A binder for this site on the Shewanella plasmid stabilization system protein had to cover greasy leucine, valine and isoleucine side chains while accommodating the many acidic residues among them. Burying hydrocarbon is generally favorable, but burying a carboxylate without a polar partner is costly. All structures and binding outcomes described here were computed, not measured.

Target sequence: MSVVKLEYTKTFEDTVNSAISHYSQWNEEIAVIERIEAVIDAFEVSVMQNPLSHSLCQELVELGVTQVRHAIKEDFRILYEVSYVSGEVLITVLLFLSQRQSIQNQLINHCLVYK

Starting minibinder, 91 residues: GEEEEEEEEEELKQQLLLIFFQLLGEAAFNYIRRELGVDDDDDDDVISRFVSLSLSDARALLRRAVKAVLKGSPRRSRREFRRAFRALRRR

Predicted structure:
Amino acid sequence: MSVVKLEYTKTFEDTVNSAISHYSQWNEEIAVIERIEAVIDAFEVSVMQNPLSHSLCQELVELGVTQVRHAIKEDFRILYEVSYVSGEVLITVLLFLSQRQSIQNQLINHCLVYK
Amino acid sequence: GEEEEEEEEEELKQQLLLIFFQLLGEAAFNYIRRELGVDDDDDDDVISRFVSLSLSDARALLRRAVKAVLKGSPRRSRREFRRAFRALRRR
């Protein structure tokens, strides 16, 4: 039986905090935190049972990055990577995306303003 | 014709850049800006220089930026992360 370990990157933590700050503008902060926590909990359960249960992130595959998977839950994406080291499975959690908020901010800041 | 192919490549490169920003945000843009040698205040020059790259070079640059942002980031154990997350509830 393989041991499955989880670790999180600083980038993931930063993007979670950004999502909390964003949604707290229109919602109770504790409710936002609880919802995001539930998404992270469900993600952890699924990948601890089967690290490969979620598909590759096709946007990154198109760039030649072929080892990053994404879990989609309630309008959020969690990007992660699976590594195999000395009979252990290491899941590195890379990015927390709020698709609606992230996409709108990118369009406003880099495409609509400059185009 | 040739003009149509050039416009299609430019559109493809712009779409790749937009998809990239949808995923990775400002940190990845700053990496690309530094790689292209563009001043901090000239975001339009970043887009212009990126579009002037060949499609192959544009993809390679984005691939490098993805790797730098995702793989260069410090790591935290699950315990450390969840402790920090629980602390948010007390603020």
């Amino acid at each position: 039986m393989s041991v499955v370990k989880l670790e999180y990157t600083k980038t993931f933590e930063d993007t979670v905090n950004s999502a909390i700050s964003h949604y707290s503008q229109w919602n109770e902060e504790i409710a936002v935190i609880e919802r995001i926590e539930a998404v992270i909990d469900a993600f952890e359960v699924s990948v601890m049972q089967n690290p490969l249960s979620h598909s590759l992130c096709q946007e990154l595959v198109e760039l030649g990055v072929t080892q990053v998977r994404h879990a989609i839950k309630e309008d959020f994406r969690i990007l992660y990577e699976v590594s195999y080291v000395s009979g252990e499975v290491l899941i590195t959690v890379l990015l927390f995306l709020s698709q609606r908020q992230s996409i709108q901010n990118q369009l406003i800041n880099h495409c609509l303003v400059y185009k | 014709g040739e003009e149509e192919e050039e416009e299609e490549e430019e559109e493809l490169k712009q779409q790749l850049l937009l998809i990239f920003f949808q995923l990775l945000g400002e940190a990845a843009f700053n990496y690309i800006r530094r790689e292209l040698g563009v001043d901090d205040d000239d975001d339009d020059d970043v887009i212009s220089r990126f579009v002037s790259l060949s499609l192959s070079d544009a993809r390679a640059l984005l691939r490098r930026a993805v790797k730098a942002v995702l793989k260069g980031s410090p790591r935290r154990s699950r315990r450390e992360f969840r402790r920090a997350f629980r602390a948010l509830r007390r603020r």

Mutations were always in the binder, and each mutant was built on the best design so far. Residues in three-letter form, such as Leu63, belong to the target unless marked as the binder's.

## Mutant 1

Arginine 63, which lay against Gly64 from helix 4, was changed to lysine. In this variant, the predicted interaction with the target was preserved. Lysine made the same contact, suggesting that either long, basic side chain would serve. The mutation was not kept.

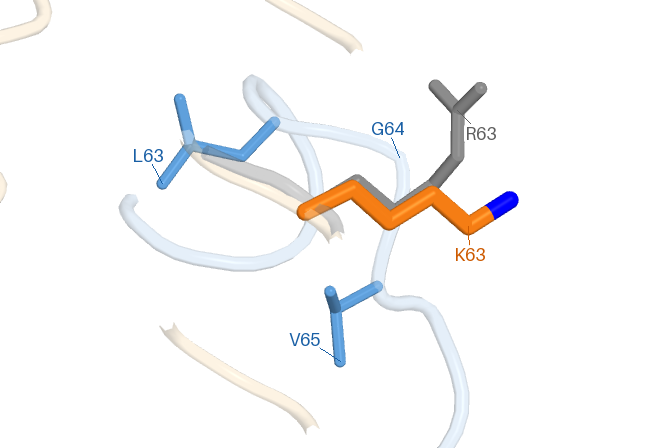
Arginine 63 to lysine near Leu63, Gly64 and Val65, with the old side chain gray, the new one orange and target residues blue. The close-ups each come from a single predicted structure, whose polar contacts are dashed; some don't hold up in repeat predictions, and the text doesn't count them.

## Mutant 2

Lysine 71 in helix 4, which only grazed Glu81, became tyrosine. Relative to the best design so far, this mutant was predicted to bind better, and it was carried forward. Tyrosine rested against Glu81 and hydrogen-bonded to it, probably because a rigid ring presented a donor more steadily than flexible lysine.

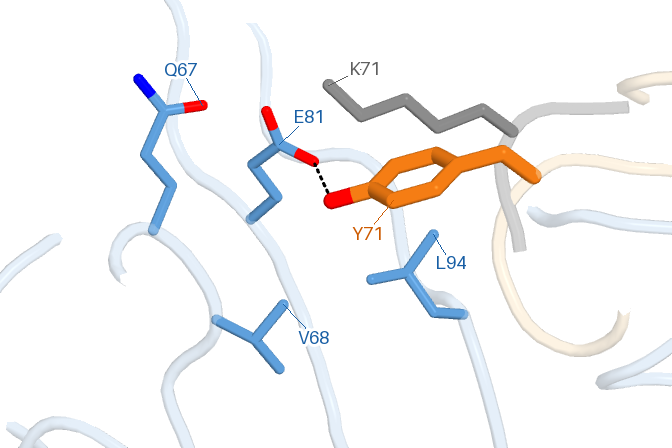
Lysine 71 to tyrosine among Gln67, Val68, Glu81 and Leu94.

## Mutant 3

The mutations were isoleucine 47 to valine, leucine 62 to phenylalanine and phenylalanine 85 to proline. Position 47 had touched Leu107 and His110, position 62 Leu63, and position 85 Val16, Ile33, Ile36 and Glu37. Introduced together, they produced a computed loss in binding. Positions 47 and 85 lost their contacts and the binder shifted. Proline, lacking a backbone NH, may have disturbed helix 5.

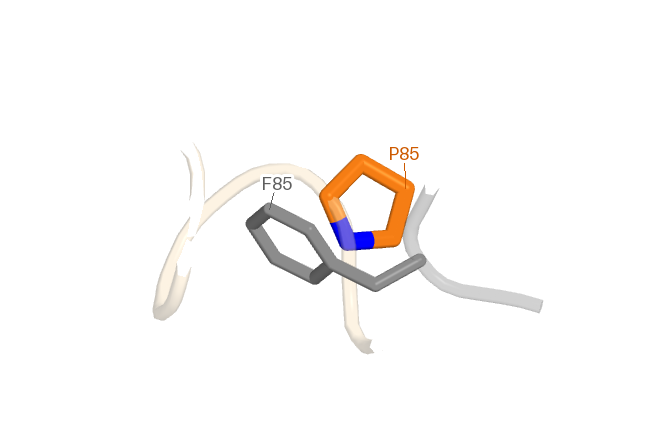
Phenylalanine 85 to proline, with the old binder overlaid on the new pose and no target residue near enough to draw.

## Mutant 4

Isoleucine 47 to valine returned with phenylalanine 85 to histidine and serine 73 to glutamine, replacing a loop residue hydrogen-bonded to Thr11. In this variant, the modelled interaction was weakened. Valine again lost contact, glutamine lost the hydrogen bonds, and histidine merely brushed Glu37. Any of the three could have contributed.

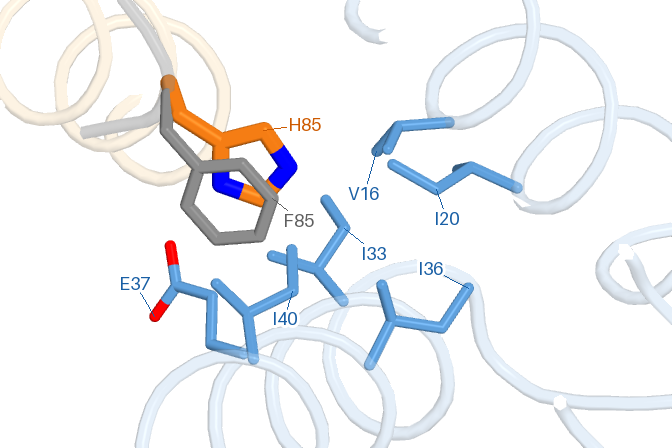
Phenylalanine 85 to histidine near Val16, Ile33, Ile36 and Glu37.

## Mutant 5

This mutant combined glutamine 14 to lysine, glutamate 26 to arginine, aspartate 44 to glutamate and arginine 76 to serine. Position 14 had touched Cys111, while 26 and 76 had formed salt bridges with Arg100 and Glu13, respectively. Relative to the best design so far, predicted binding was about the same, and the set was dropped. Positions 14 and 26 disengaged. Serine kept the backbone pairing with Tyr8 and hydrogen-bonded to Glu13, perhaps standing in for that salt bridge.

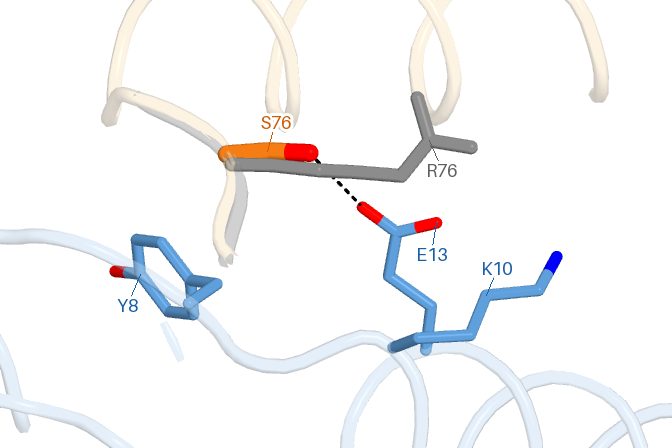
Arginine 76 to serine beside Tyr8, Lys10 and Glu13.

## Mutant 6

Arginine 59 in helix 4, in faint contact with Glu62 and Leu63, became isoleucine. The mutation produced no net change in computed binding and was not kept. Isoleucine only skimmed Leu63, so the position seemed peripheral.

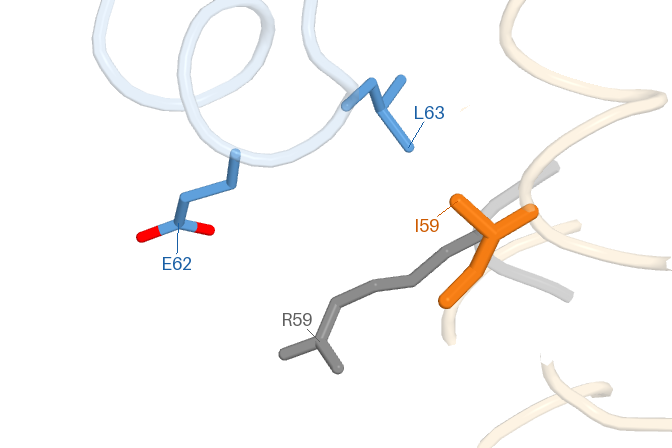
Arginine 59 to isoleucine near Glu62 and Leu63.

## Mutant 7

Glutamate 26 to arginine came with arginine 78 to tyrosine and phenylalanine 81 to threonine. In helix 5, position 78 had contacted Leu6 and Tyr8 and paired with Glu44, while 81 sat among Tyr8, Phe12, Glu13 and Ile40. In this variant, the predicted interaction was weakened. Both new helix 5 residues reached only Tyr8. Since the mutation at 26 had been tolerated earlier, the lost Glu44 salt bridge and hydrophobic packing were the likelier causes.

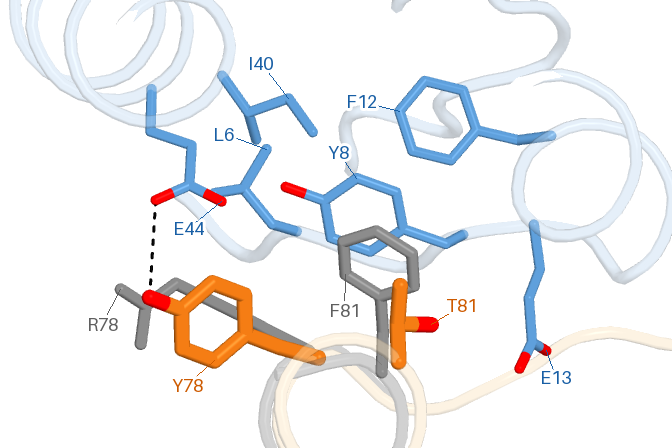
Arginine 78 to tyrosine and phenylalanine 81 to threonine near Leu6, Tyr8, Phe12, Ile40 and Glu44.

## Mutant 8

Phenylalanine 81, in that same pocket, was changed alone to isoleucine. Relative to the best design so far, the mutant was expected to bind about equally well, and it was not adopted. Isoleucine retained Tyr8 and Glu13 but not Phe12 or Ile40, suggesting that a sizeable hydrophobic group sufficed without a ring.

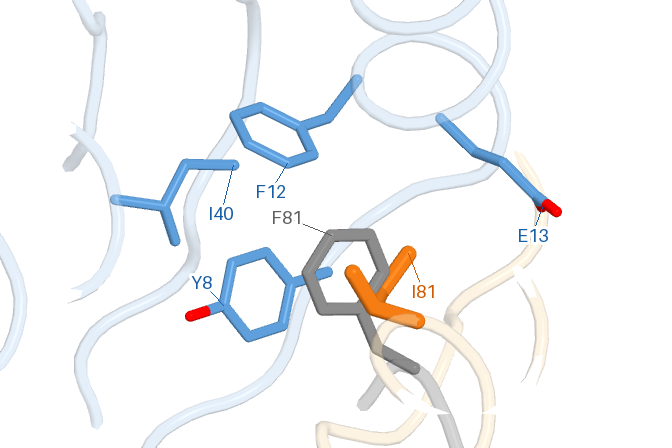
Phenylalanine 81 to isoleucine with Tyr8, Phe12, Glu13 and Ile40.

## Mutant 9

The mutations were glycine 1 to serine, leucine 18 to arginine and aspartate 44 to glutamate. Only the leucine, in helix 1, had steady partners, Gln104 and Leu107. Introduced into the best design so far, the set produced no net change in predicted binding and was left behind. None of the new residues engaged the target, so the leucine's contacts appeared dispensable.

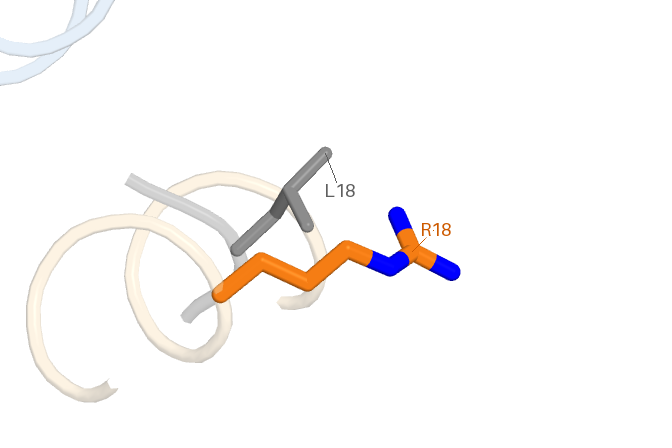
Leucine 18 to arginine, with the old binder overlaid on the new pose and no target residue within drawing range.

## Mutant 10

This mutant carried glutamine 15 to arginine, glutamine 22 to asparagine, aspartate 43 to proline and phenylalanine 85 to leucine. Position 15 had been free, 22 had touched Gln104, 43 had grazed Gln106, and 85 had covered the patch around Ile33. In this variant, the modelled interaction was strengthened, and all four were kept. Asparagine hydrogen-bonded to Asn109 and proline met Ile108, whereas arginine found no partner and leucine touched only Glu37. Gains along the target's C-terminal helix may have outweighed the reduced packing at 85, although no mutation was tested alone.

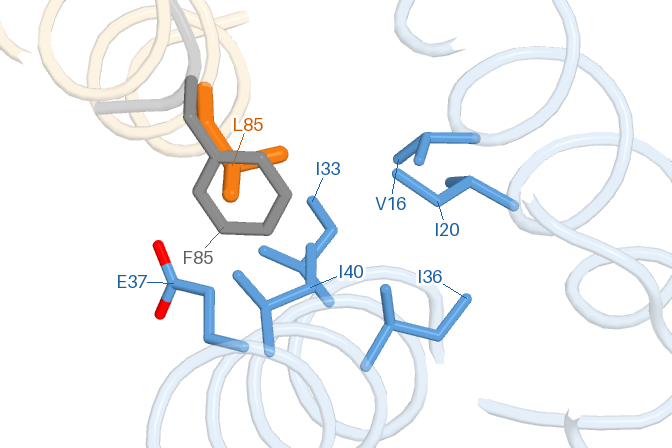
Phenylalanine 85 to leucine near Val16, Ile33, Ile36 and Glu37.

## Mutant 11

Proline 74, a loop residue that lay against Lys10 and paired with its backbone, became tyrosine. Introduced into the best design so far, this produced a predicted gain in binding and was retained. Tyrosine preserved both contacts and added a hydrogen bond to Glu13. As at position 71, a hydroxyl held out on a ring seemed to suit a glutamate.

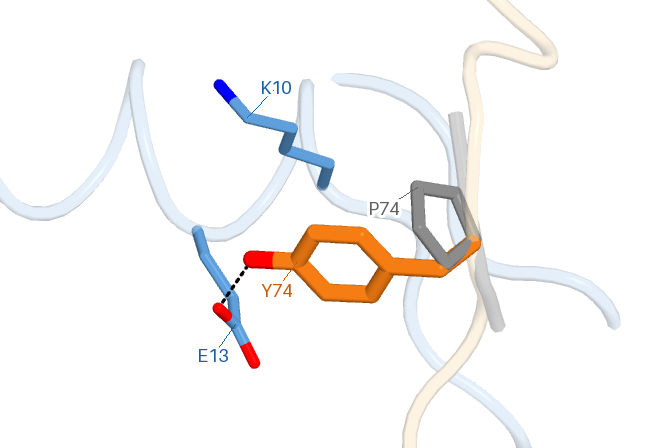
Proline 74 to tyrosine beside Lys10 and Glu13.

## Mutant 12

Leucine 62 to valine joined arginine 63 to lysine and arginine 76 to serine. Position 62 had grazed Leu63, 63 had touched Gly64, and 76 had held Tyr8 and Glu13. Relative to the best design so far, this mutant was predicted to bind far worse. Valine packed against Leu63, but lysine loosened, the Glu13 salt bridge became a hydrogen bond, and helix 1 lost contacts with Glu62 and Leu63. Both arginine replacements had been tolerated before, so the valine, the combination or the newer background could have been responsible.

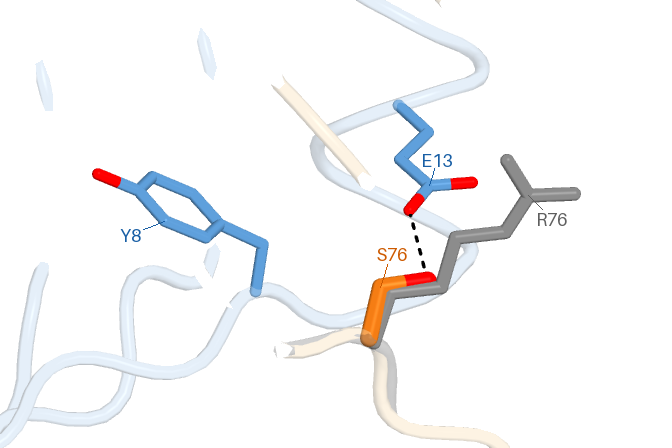
Arginine 76 to serine with Tyr8 and Glu13.

## Mutant 13

The mutations were leucine 16 to asparagine, phenylalanine 29 to leucine, arginine 63 to alanine and leucine 70 to asparagine. The first three positions had touched Leu63, Ile108 and Gly64, respectively, and the last Leu94, Leu95 and Thr9. Together they produced a large loss in computed binding. Alanine met Leu63, but the other three disengaged and the binder moved. Placing polar amides against target leucines probably contributed.

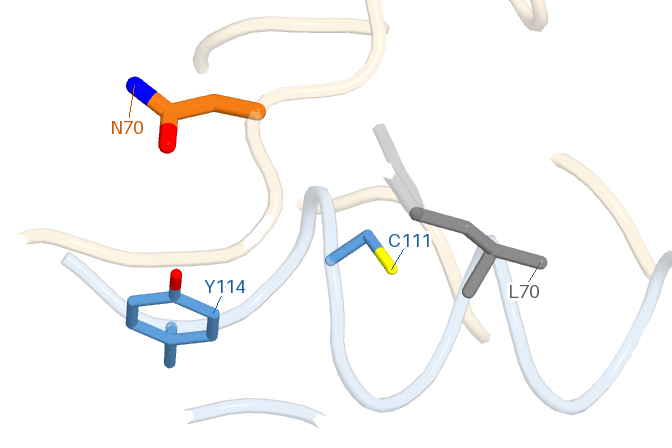
Leucine 70 to asparagine, with the old binder overlaid on the new pose and Cys111 and Tyr114 drawn.

## Mutant 14

This mutant combined glycine 25 to serine, aspartate 44 to glycine, leucine 88 to phenylalanine and arginine 89 to tyrosine. Only the arginine had firm contacts, touching Ile33 and forming a salt bridge with Glu37. In this variant, the predicted interaction was greatly weakened. Phenylalanine reached Asn17 and Ile20, and tyrosine kept Ile33 while hydrogen-bonding to Glu37. The lost charge pair or altered backbone flexibility may have mattered, but the contacts did not explain so large a drop.

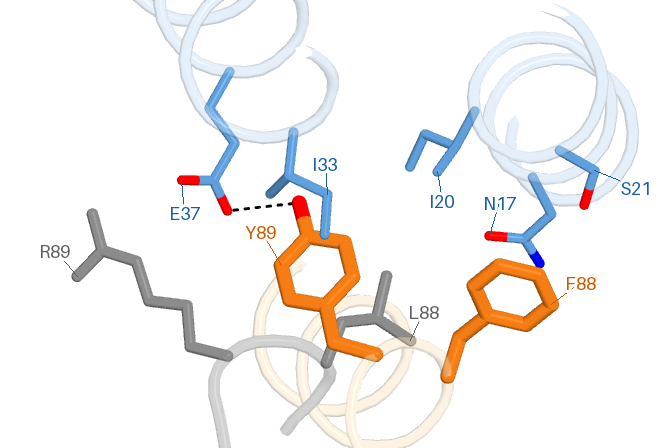
Arginine 89 to tyrosine and leucine 88 to phenylalanine near Asn17, Ile20, Ile33 and Glu37, with the old binder overlaid on the new pose.

## Mutant 15

Leucine 18 to arginine came with phenylalanine 20 to leucine and arginine 63 to lysine. Position 18 had by now been touching Asn109 and Leu112, with 20 on Leu63 and 63 on Gly64. Relative to the best design so far, the mutant was predicted to bind better, and all three were carried forward. Positions 20 and 63 kept their partners. The binder's backbone gained hydrogen bonds from 18 to Asn109 and from 22 to Asn105, while binder Phe21 and Phe29 reached Asn109 and Leu112, respectively. This suggested better seating against the C-terminal helix, with no single mutation clearly responsible.

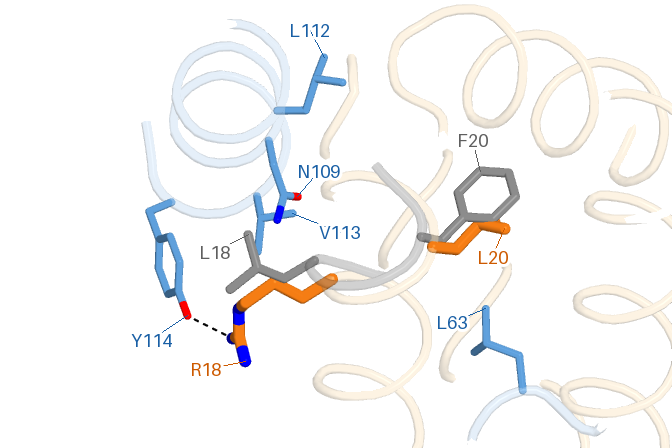
Leucine 18 to arginine and phenylalanine 20 to leucine near Leu63, Asn109 and Leu112.

## Mutant 16

The mutations were arginine 18 to valine, arginine 59 to glutamine, tyrosine 71 to methionine and arginine 75 to tyrosine. Position 18 had bonded to Asn109, 59 was marginal, 71 had bonded to Glu81, and 75 had formed a salt bridge with Glu7. Introduced together, they produced a loss in modelled binding. All three polar links vanished, leaving methionine on Leu94 and the new tyrosine on Thr9. Packing alone apparently could not replace them.

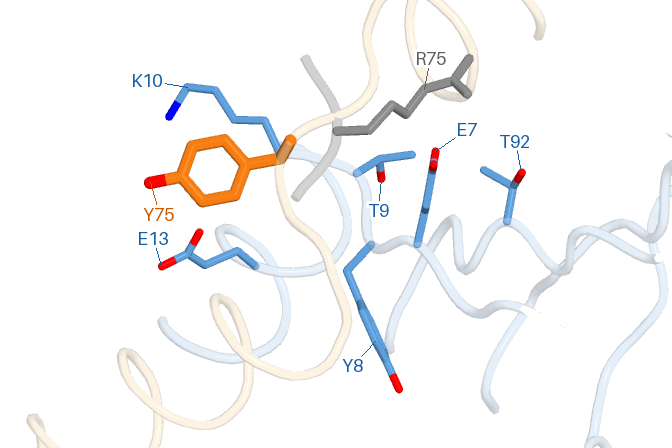
Arginine 75 to tyrosine near Glu7, Thr9 and Thr92.

## Mutant 17

Four positions reverted: leucine 20 to phenylalanine, asparagine 22 to glutamine, proline 43 to aspartate and leucine 85 to phenylalanine. Position 20 had touched Leu63, 22 Asn105 and Asn109, 43 Leu112, and 85 Glu37. In this variant, the predicted interaction was weakened. Binder Phe85 regained its hydrophobic patch, but positions 22 and 43 disengaged, and other contacts with Asn109 and Leu112 disappeared. The hold on the C-terminal helix seemed to matter more than the extra packing at 85.

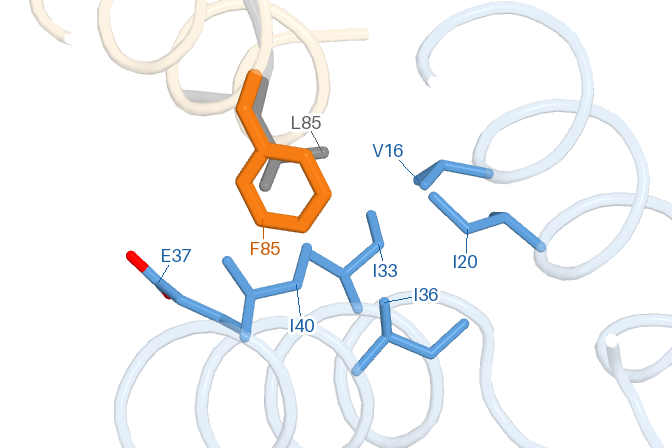
Leucine 85 to phenylalanine near Val16, Ile33, Ile36 and Glu37.

## The resulting design

Mutant 15, which inherited the mutations of mutants 2, 10 and 11, was the best overall. It was predicted to bind far better than the start, with a confidently modelled interface.

Final sequence: GEEEEEEEEEELKQRLLRILFNLLGEAAFNYIRRELGVDDDDPDDVISRFVSLSLSDARALLKRAVKAVLYGSYRRSRREFRRALRALRRR

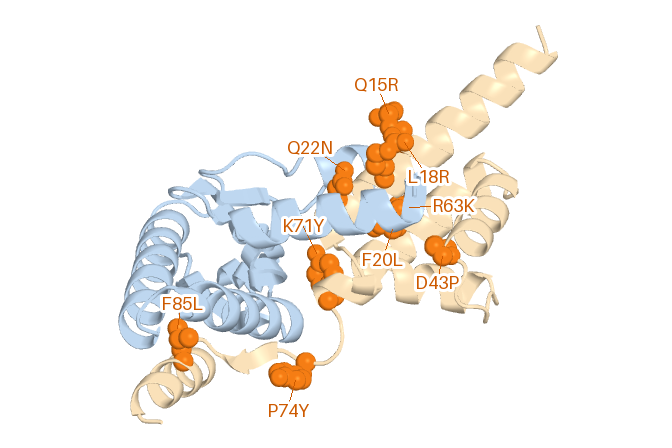
The final complex, with the target pale blue, the binder pale orange and side chains that differ from the start as orange spheres.

The predictions favored hydrophobic side chains at binder positions 16, 19, 20, 23, 66 and 70, covering Leu60, Leu63, Val65, Leu94 and Leu95, and a sizeable one at 81 against Tyr8. At the target's C-terminal helix, they favored a combination of a short amide at 22 for Asn109 and nonpolar residues at 29, 43 and 47 around Leu112.

For the acidic surface, the clearest support, from single mutations, was for tyrosines at 71 and 74 hydrogen-bonding to Glu81 and Glu13. The favored design also kept arginines at 75, 76, 78, 82 and 89 opposite carboxylates, along with backbone pairing to Leu6, Tyr8 and Lys10.

What to avoid was less certain, because every predicted loss involved several mutations. The results argued against polar residues at 16, 70 and 81, a shorter side chain at 47, proline within helix 5, and trading the salt-bridging arginines at 75, 78 or 89 for tyrosine.